A nanobody against a BON domain protein

The target is a BON domain-containing protein from Actinoplanes rishiriensis: MTPFTSGSPGEPDRGFAASPTPADVDLAVHAAHCLVEALAGDTYEIAVQAQNGVVVLEGVVASDRARTFAHRVVWAVPAVRDVSNRLVVA

The starting nanobody, numbered sequentially rather than by an antibody scheme, is: EVQLVESGGGLVQAGGSLRLSCVASGITDDLFYMAWYRQPPGNERDWVATIIGGVTIYADSVKGRFTVSRDNAKNTLYLQMNSLEPEDTATYYCWDDDRAIWGQGTLVTVSS

Backbone model:
């Protein structure tokens, strides 16, 4: 369950109360890796949340182009059903 | 040899705030993929939050109240905890995913 005694943080056993499902955690982590790679060299801070295949993006990016690109990148992640883009440009 | 040392825990009243620090020593690369976990007394260790590069992910129970940040110049991971509740009482652990190491933990007690 925990990295100390079992698998990675994103791979908990069943019965994970008050937390996202394992699939939602995996989706959020996958989206996070895609965003980091896509926005390499940019200034940003993005919080990612996933619920039932809906990915919510909150935080700050450097341009409208980056905001739009982040949206498109997350849509391309397998199993994404919708993207709620709450990013602001700073 | 790489070590993670947490600090900043203590006794705080409900509604209060604390900032935890996790200092990494002996590292040659930036902190990149890090996480916070907590273990309430008598319970299993639960995931709290993860940071990967500039992206953060939070457990539902702490979203909006806790914030993870990182200062690579200081090799330090932070957990800012606001609006603390008695249910947040736990030993908090720092985890470095790339190096597969845990910190020793810092105790947070939230009283009514």
């Amino acid at each position: 369950m925990t990295p100390f005694t079992s698998g990675s943080p994103g791979e908990p056993d069943r019965g994970f109360a008050a937390s996202p499902t394992p699939a939602d955690v995996d989706l959020a982590v996958h989206a996070a890796h895609c965003l980091v790679e896509a926005l390499a060299g940019d200034t940003y801070e993005i919080a990612v949340q996933a619920q039932n295949g809906v990915v919510v993006l909150e935080g700050v990016v450097a341009s409208d182009r980056a905001r739009t690109f982040a949206h498109r990148v997350v849509w391309a992640v397998p199993a994404v059903r919708d993207v709620s883009n709450r990013l602001v440009v700073a | 040899e790489v070590q993670l040392v947490e600090s900043g825990g203590g006794l705080v009243q409900a509604g209060g705030s604390l900032r935890l620090s996790c200092v990494a020593s002996g590292i040659t690369d930036d902190l990149f993929y890090m996480a916070w976990y907590r273990q309430p007394p008598g319970n299993e260790r639960d995931w709290v939050a993860t940071i990967i590069g500039g992206v953060t992910i939070y457990a539902d129970s702490v979203k909006g109240r806790f914030t993870v940040s990182r200062d690579n110049a200081k090799n330090t991971l932070y957990l800012q905890m606001n609006s603390l509740e008695p249910e947040d009482t736990a030993t908090y652990y720092c985890w470095d995913d790339d190096r597969a190491i845990w910190g020793q933990g810092t105790l947070v007690t939230v009283s009514s």

All structures and binding effects described here are computed predictions, and none is a measurement.

Introduced into the starting sequence, the mutation of glycine 53 to tyrosine produces a predicted loss in binding. Gly53, in the binder's CDR2 loop, only grazes Val36 on the target's helix. The mutant cannot be placed reliably on the target, so its contacts are unknown, but an aromatic ring may be too bulky here. The starting design remains the parent sequence, the one in which further mutations are made.

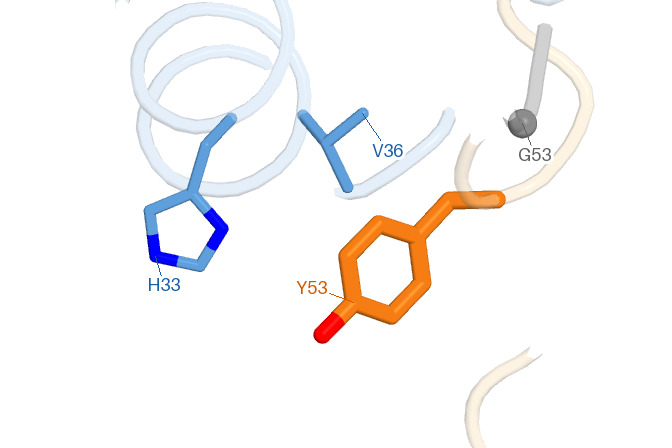
Glycine 53 to tyrosine near target His33 and Val36, with the old side chain gray, the new one orange and target residues blue. Dashes in these pictures mark polar contacts in a single prediction; only those that persist from model to model count as bonds in the text.

Where isoleucine 57 is changed to tyrosine, the computed affinity slips. Ile57, also in CDR2, rests against Ala28, Val29 and Ala32 of the target helix. The mutant's position is uncertain, though this patch of small nonpolar groups plausibly suits a compact aliphatic chain better than a long phenol. The isoleucine stays.

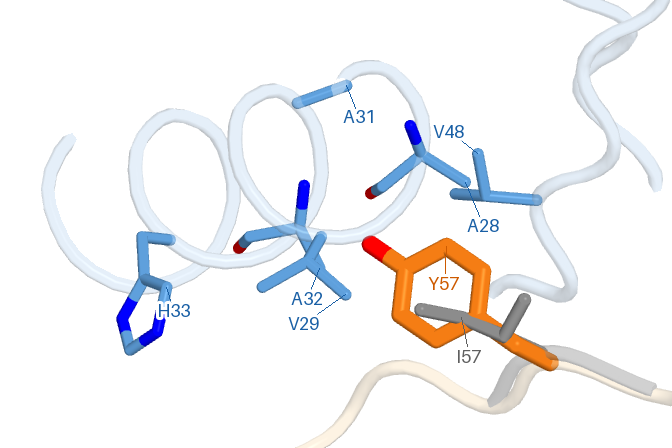
Isoleucine 57 to tyrosine, overlaid on the parent's pose, with target Ala28, Val29 and Ala32.

Carrying glycine 54 to tyrosine, the binder is expected to bind worse than the parent sequence. The backbone of Gly54, in CDR2, hydrogen bonds to that of target Ile46, which lies in a strand. No dependable model of the mutant complex emerges; a large ring might disturb that pairing. The mutation is dropped.

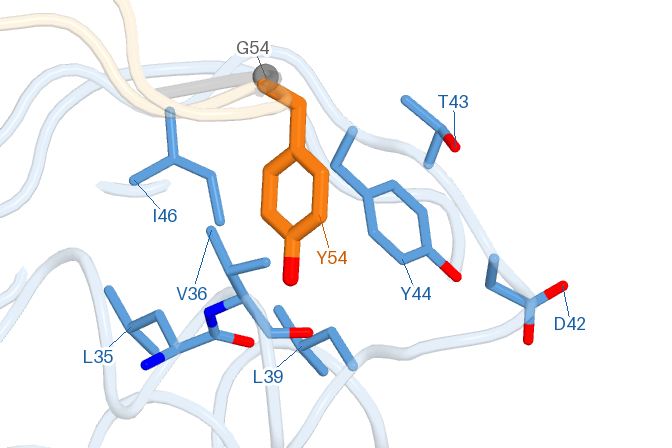
Glycine 54 to tyrosine among target Leu35, Val36, Tyr44 and Ile46.

Consider isoleucine 52 to methionine with glycine 54 to serine, a pair that worsens predicted binding. In the parent, Ile52 of CDR2 lies against target His33 and Val36, while Gly54 pairs with the strand. With two changes and no trustworthy pose, the loss cannot be assigned to either, and neither is kept.

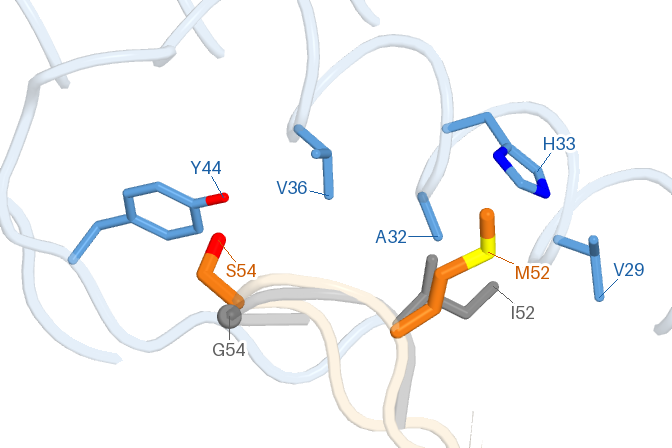
Isoleucine 52 to methionine and glycine 54 to serine, overlaid on the parent's pose, near target His33, Val36 and Tyr44.

With tyrosine 33 to serine, valine 55 to isoleucine and threonine 56 to isoleucine in place, the binder roughly matches the parent sequence in predicted binding. The parent's Tyr33, in CDR1, touches target His33. In CDR2, Val55 sits among target Ala32, Val36, Tyr44 and Val48, and Thr56 makes backbone hydrogen bonds to target Ile46 and Val48. The mutant's placement is unresolved, and the changes could be individually neutral or could cancel. The parent is retained.

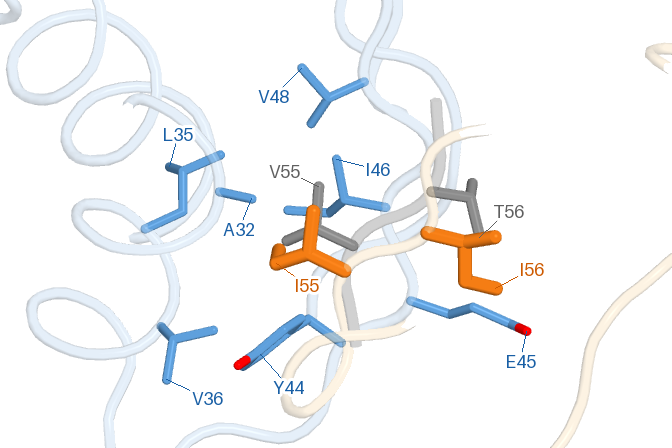
Valine 55 to isoleucine and threonine 56 to isoleucine, with target Ala32, Val36, Tyr44, Ile46 and Val48.

The mutant combining tyrosine 33 to glutamate and glycine 54 to asparagine is set against the parent sequence, and its computed binding is far superior. Glu33 hydrogen bonds to target His33, which the tyrosine merely leaned on. Asn54 preserves the backbone bond to target Ile46 and adds a side chain that lies against target Tyr44. A carboxylate is a natural partner for histidine, and a flat amide can rest on an aromatic ring, so either may contribute. This mutant becomes the parent sequence.

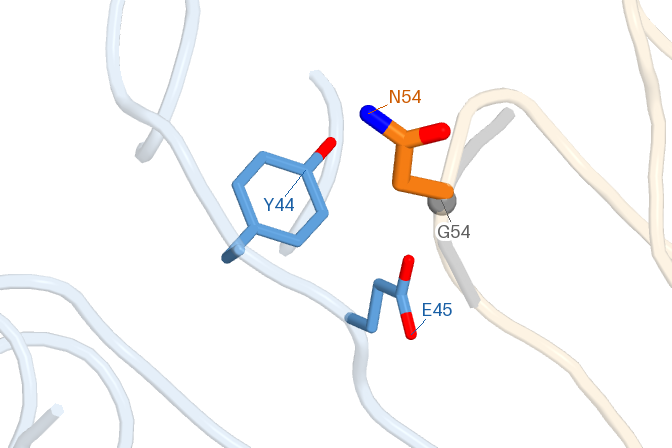
Glycine 54 to asparagine beside target Tyr44 and Glu45.

Introduced into this parent, threonine 56 to arginine produces a predicted gain in binding. Both residues make the same backbone hydrogen bonds to target Ile46 and Val48, so the contacts do not explain the gain. A long, positive side chain may be welcome near target Glu45, although no salt bridge appears. Arg56 is carried forward.

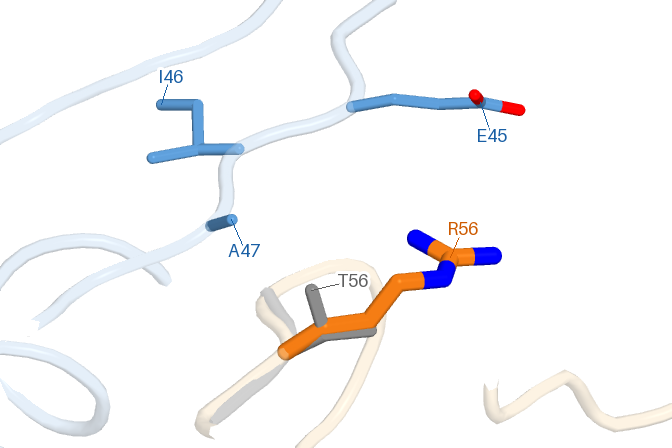
Threonine 56 to arginine alongside target Glu45, Ile46 and Ala47.

Where asparagine 54 returns to glycine and arginine 56 to threonine, the modelled affinity falls. The backbone bonds survive, but position 54 no longer touches target Tyr44, the binder shifts, and its Ile57 loses a contact with target Val48. Backbone pairing apparently does not make these side chains dispensable. The parent is unchanged.

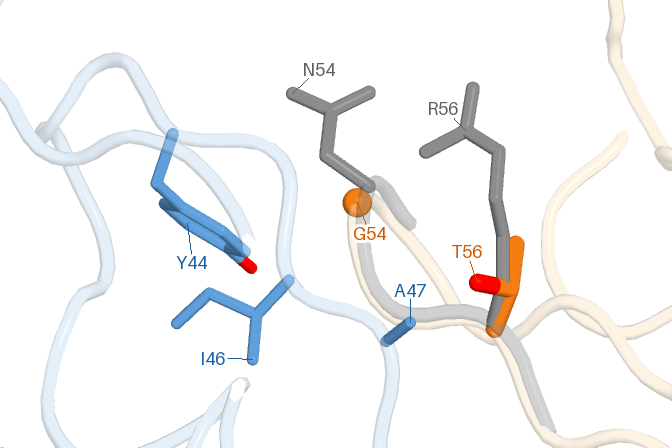
Arginine 56 to threonine and asparagine 54 to glycine, with the parent overlaid on the new pose, near target Tyr44, Ile46 and Ala47.

Carrying glycine 53 to arginine, asparagine 54 to glycine and valine 55 to methionine, the binder is predicted to bind worse than the parent sequence. Arg53 reaches target Val36, Gly54 gives up target Tyr44, and Met55 trades target Val36 for Leu35. Elsewhere the binder's Arg56 forms a salt bridge with target Glu45, and a hydrogen bond to target Gln49 is gained by Tyr58 and lost by Lys63. The new contacts seem not to repay the lost ones, though no single mutation can be blamed. All three are discarded.

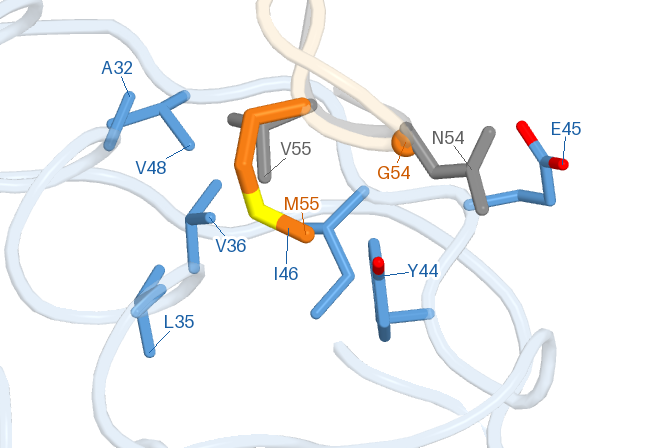
Valine 55 to methionine and asparagine 54 to glycine, with target Leu35, Val36, Tyr44 and Ile46.

Consider arginine 56 to threonine with aspartate 97 to asparagine, which together weaken computed binding. Position 56 keeps its backbone bonds, and position 97, in CDR3, has no lasting contact with the target in either form. The contacts offer no explanation, but the result agrees with the earlier preference for arginine over threonine. The parent stands.

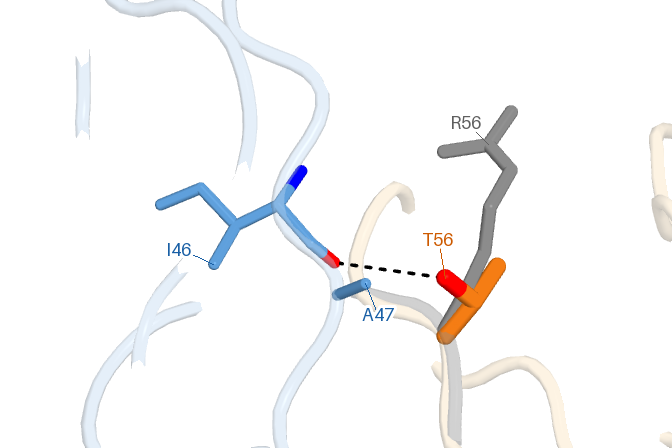
Arginine 56 to threonine, with the parent overlaid on the new pose, beside target Ile46 and Ala47.

With glutamate 33 to histidine, glycine 53 to valine and aspartate 97 to asparagine in place, the binder is predicted to outperform the parent sequence. The binder's new His33 both hydrogen bonds to and presses against the target's His33. Val53 turns a glancing touch on target Val36 into nonpolar packing, while Asn97 still makes no steady contact. The pose moves, bringing the binder's Phe32 onto target His33 and taking Ile57 off target Val48. Fuller coverage of the helix is a likely cause, but the credit belongs to the set, which enters the parent sequence.

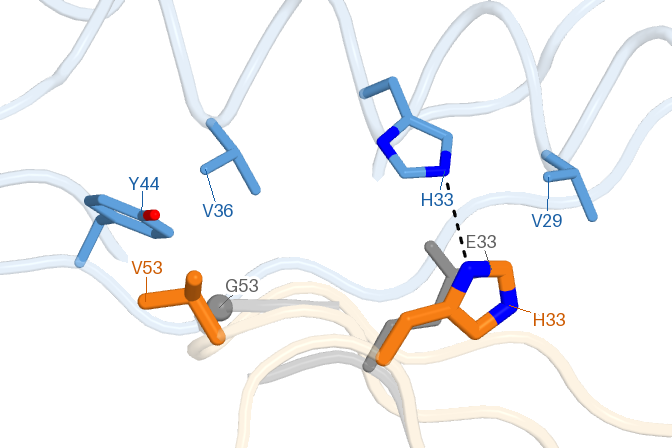
Glutamate 33 to histidine and glycine 53 to valine, with the parent overlaid on the new pose, near target His33 and Val36.

The mutant with isoleucine 52 to leucine and valine 55 to isoleucine is compared with this parent, and its predicted binding is far inferior. Both new side chains touch more of the target, Leu52 adding Ala32 and Ile55 adding Leu35 and Ile46. However, the binder shifts, its Phe32 leaves target His33 and Val36, and the hydrogen bond between the two histidines disappears. Even conservative changes in shape seem able to pry CDR1 from the helix. Neither is kept.

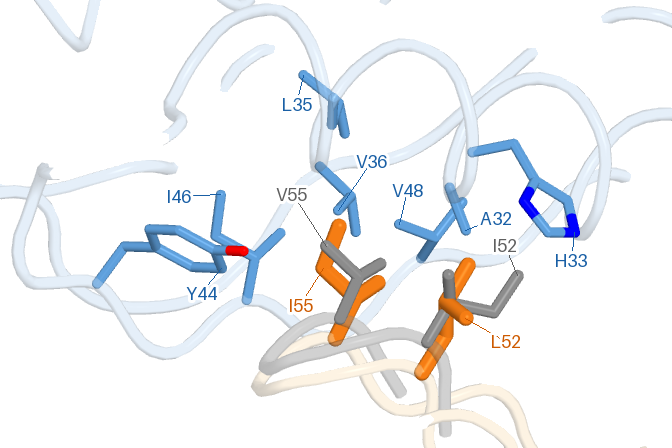
Valine 55 to isoleucine and isoleucine 52 to leucine among target Ala32, His33, Leu35, Val36 and Ile46.

Introduced together, phenylalanine 32 to leucine, isoleucine 52 to valine and isoleucine 57 to valine produce a large predicted loss in binding. Leu32 fails to hold the phenylalanine's contacts with target His33 and Val36, and Val57 keeps target Ala28 but loses Val29. In the altered pose Val52 adds target Ala32 and Arg56 forms a salt bridge with target Glu45, yet shrinking three side chains probably leaves the helix too thinly covered. The parent is retained.

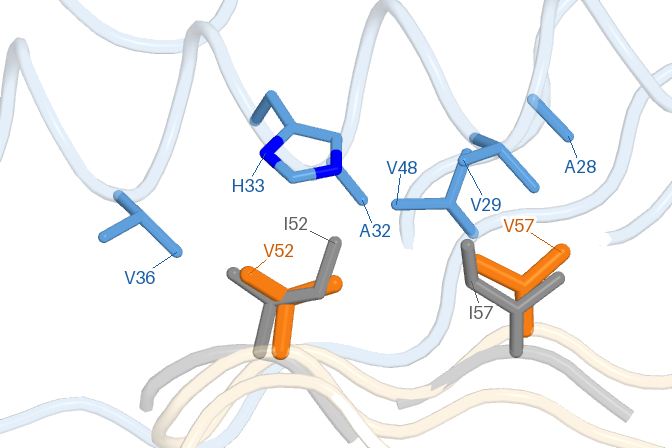
Isoleucine 52 to valine and isoleucine 57 to valine against target Ala28, Val29, Ala32, His33 and Val36.

Where arginine 56 is changed to methionine, the computed affinity climbs. The backbone bonds to target Ile46 and Val48 persist, and the methionine side chain now lies against target Glu45 and Ile46. A shift in pose also brings the binder's Val55 onto target Leu35. Since arginine and methionine both improve on threonine, length and the ability to cover the strand seem to matter more than charge. Met56 joins the parent sequence.

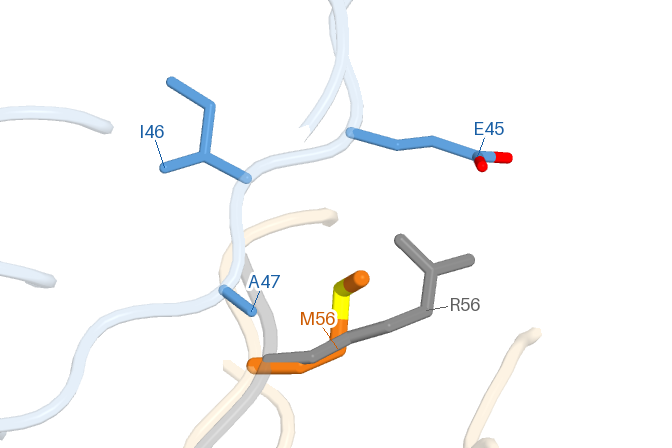
Arginine 56 to methionine over target Glu45, Ile46 and Ala47.

Carrying asparagine 54 to leucine, the binder is expected to bind far worse than the parent sequence. Leu54 only brushes target Tyr44 and Ile46, and the backbone hydrogen bond is gone. The binder moves, and its Arg45 and Trp102 both lose target Phe4. Leucine is close to asparagine in size, so the flat polar amide, or asparagine's tolerance of unusual backbone angles, is probably what counts. Asn54 stays.

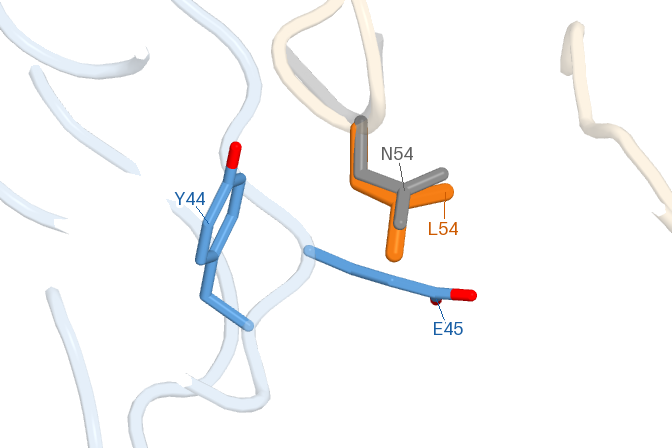
Asparagine 54 to leucine next to target Tyr44 and Glu45.

Consider isoleucine 52 to methionine, asparagine 54 to tyrosine and isoleucine 57 to asparagine, which together greatly worsen predicted binding. They replace two nonpolar contacts with the target helix and the residue that meets target Tyr44 and Ile46. The mutant has no reliable pose, so the share of each mutation is unknown, and all are set aside.

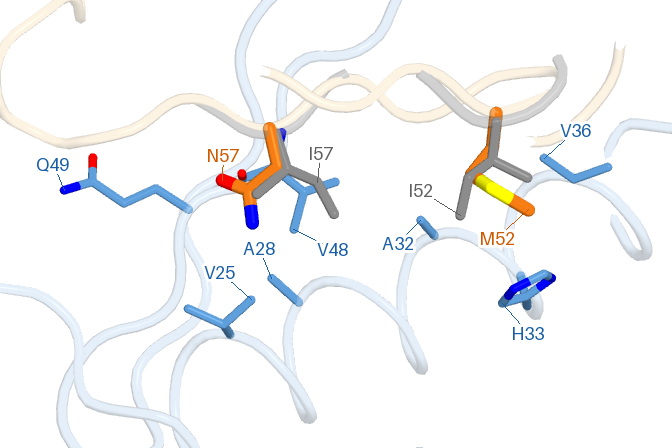
Isoleucine 52 to methionine and isoleucine 57 to asparagine, overlaid on the parent's pose, near target Ala28, Ala32, His33 and Val36.

With isoleucine 57 to serine in place, the binder falls far short of the parent sequence in computed binding. Ser57 hydrogen bonds to the backbone of target Val48 but abandons target Ala28 and Val29, and the binder's Asp60 loses target Pro20. One polar bond appears to be poor compensation for uncovering a hydrophobic patch. The mutation is not adopted.

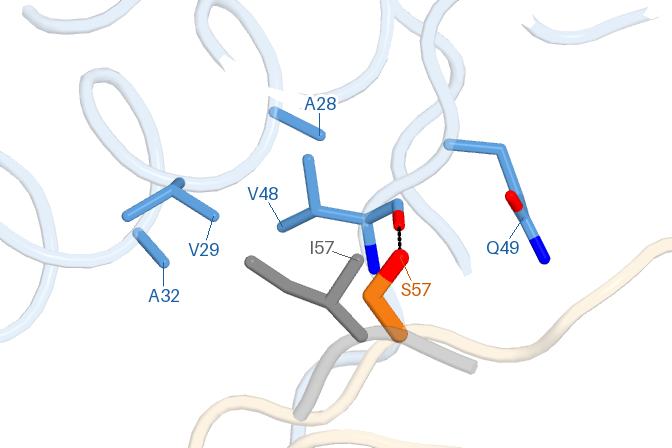
Isoleucine 57 to serine near target Ala28, Val29 and Val48.

The isoleucine 57 to alanine mutant is set against the parent sequence, and its modelled binding is far inferior. Ala57 reaches target Ala28 but not Val29. The binder resettles, gaining contacts with target Pro20, Ala32 and the Val48 backbone, while Phe32 loses target His33, Arg45 loses target Phe4 and Val55 loses target Val48. Nonpolar character alone seems insufficient without the bulk of isoleucine, and the parent is kept.

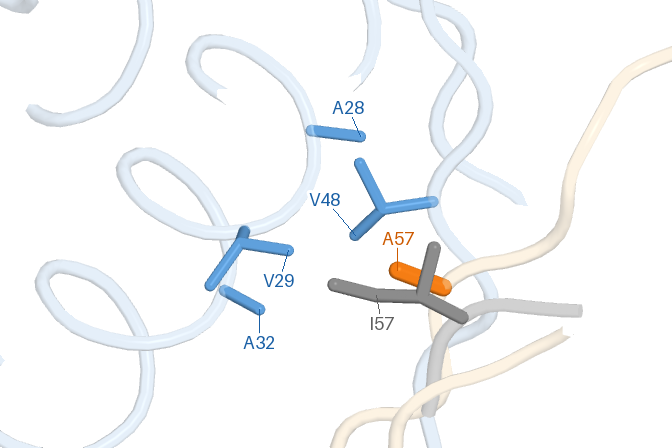
Isoleucine 57 to alanine with target Ala28, Val29, Ala32 and Val48.

The best design overall is the Met56 mutant, which has a confidently modelled interface and is predicted to bind far better than the start. It carries tyrosine 33 to histidine, glycine 53 to valine, glycine 54 to asparagine, threonine 56 to methionine and aspartate 97 to asparagine.

Its sequence is: EVQLVESGGGLVQAGGSLRLSCVASGITDDLFHMAWYRQPPGNERDWVATIIVNVMIYADSVKGRFTVSRDNAKNTLYLQMNSLEPEDTATYYCWDNDRAIWGQGTLVTVSS

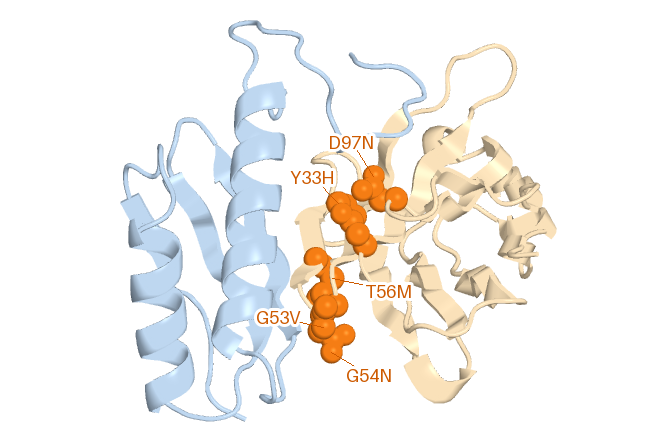
The final complex, with the target pale blue, the binder pale orange and the side chains that differ from the start as orange spheres.

The predictions favor a binder whose CDR2 pairs with the target's strand while covering the adjacent helix. Binder positions 54 and 56 supply the backbone hydrogen bonds to target Ile46 and Val48, preferably with asparagine at 54, against target Tyr44, and a long uncharged methionine at 56. Val55 fits between helix and strand, and Ile57 covers target Ala28 and Val29. Phe32 and Ile52 cover target His33 and Val36, with Val53 also on Val36, though the preferences at 32, 52 and 55, like those for Val53 and His33, rest on combined mutations. At the periphery, the binder's Arg45, Trp47, Trp95 and Trp102 meet the target's N-terminal loop, while Asp60 and Lys63 touch target Pro20 and Gln49.

The predictions disfavor tyrosine at 53, 54 or 57, leucine at 54, and small or polar residues at 57. They also warn against judging a mutant by its new contacts alone, since added packing, a salt bridge or a hydrogen bond can accompany weaker predicted binding when the fit against the helix is disturbed.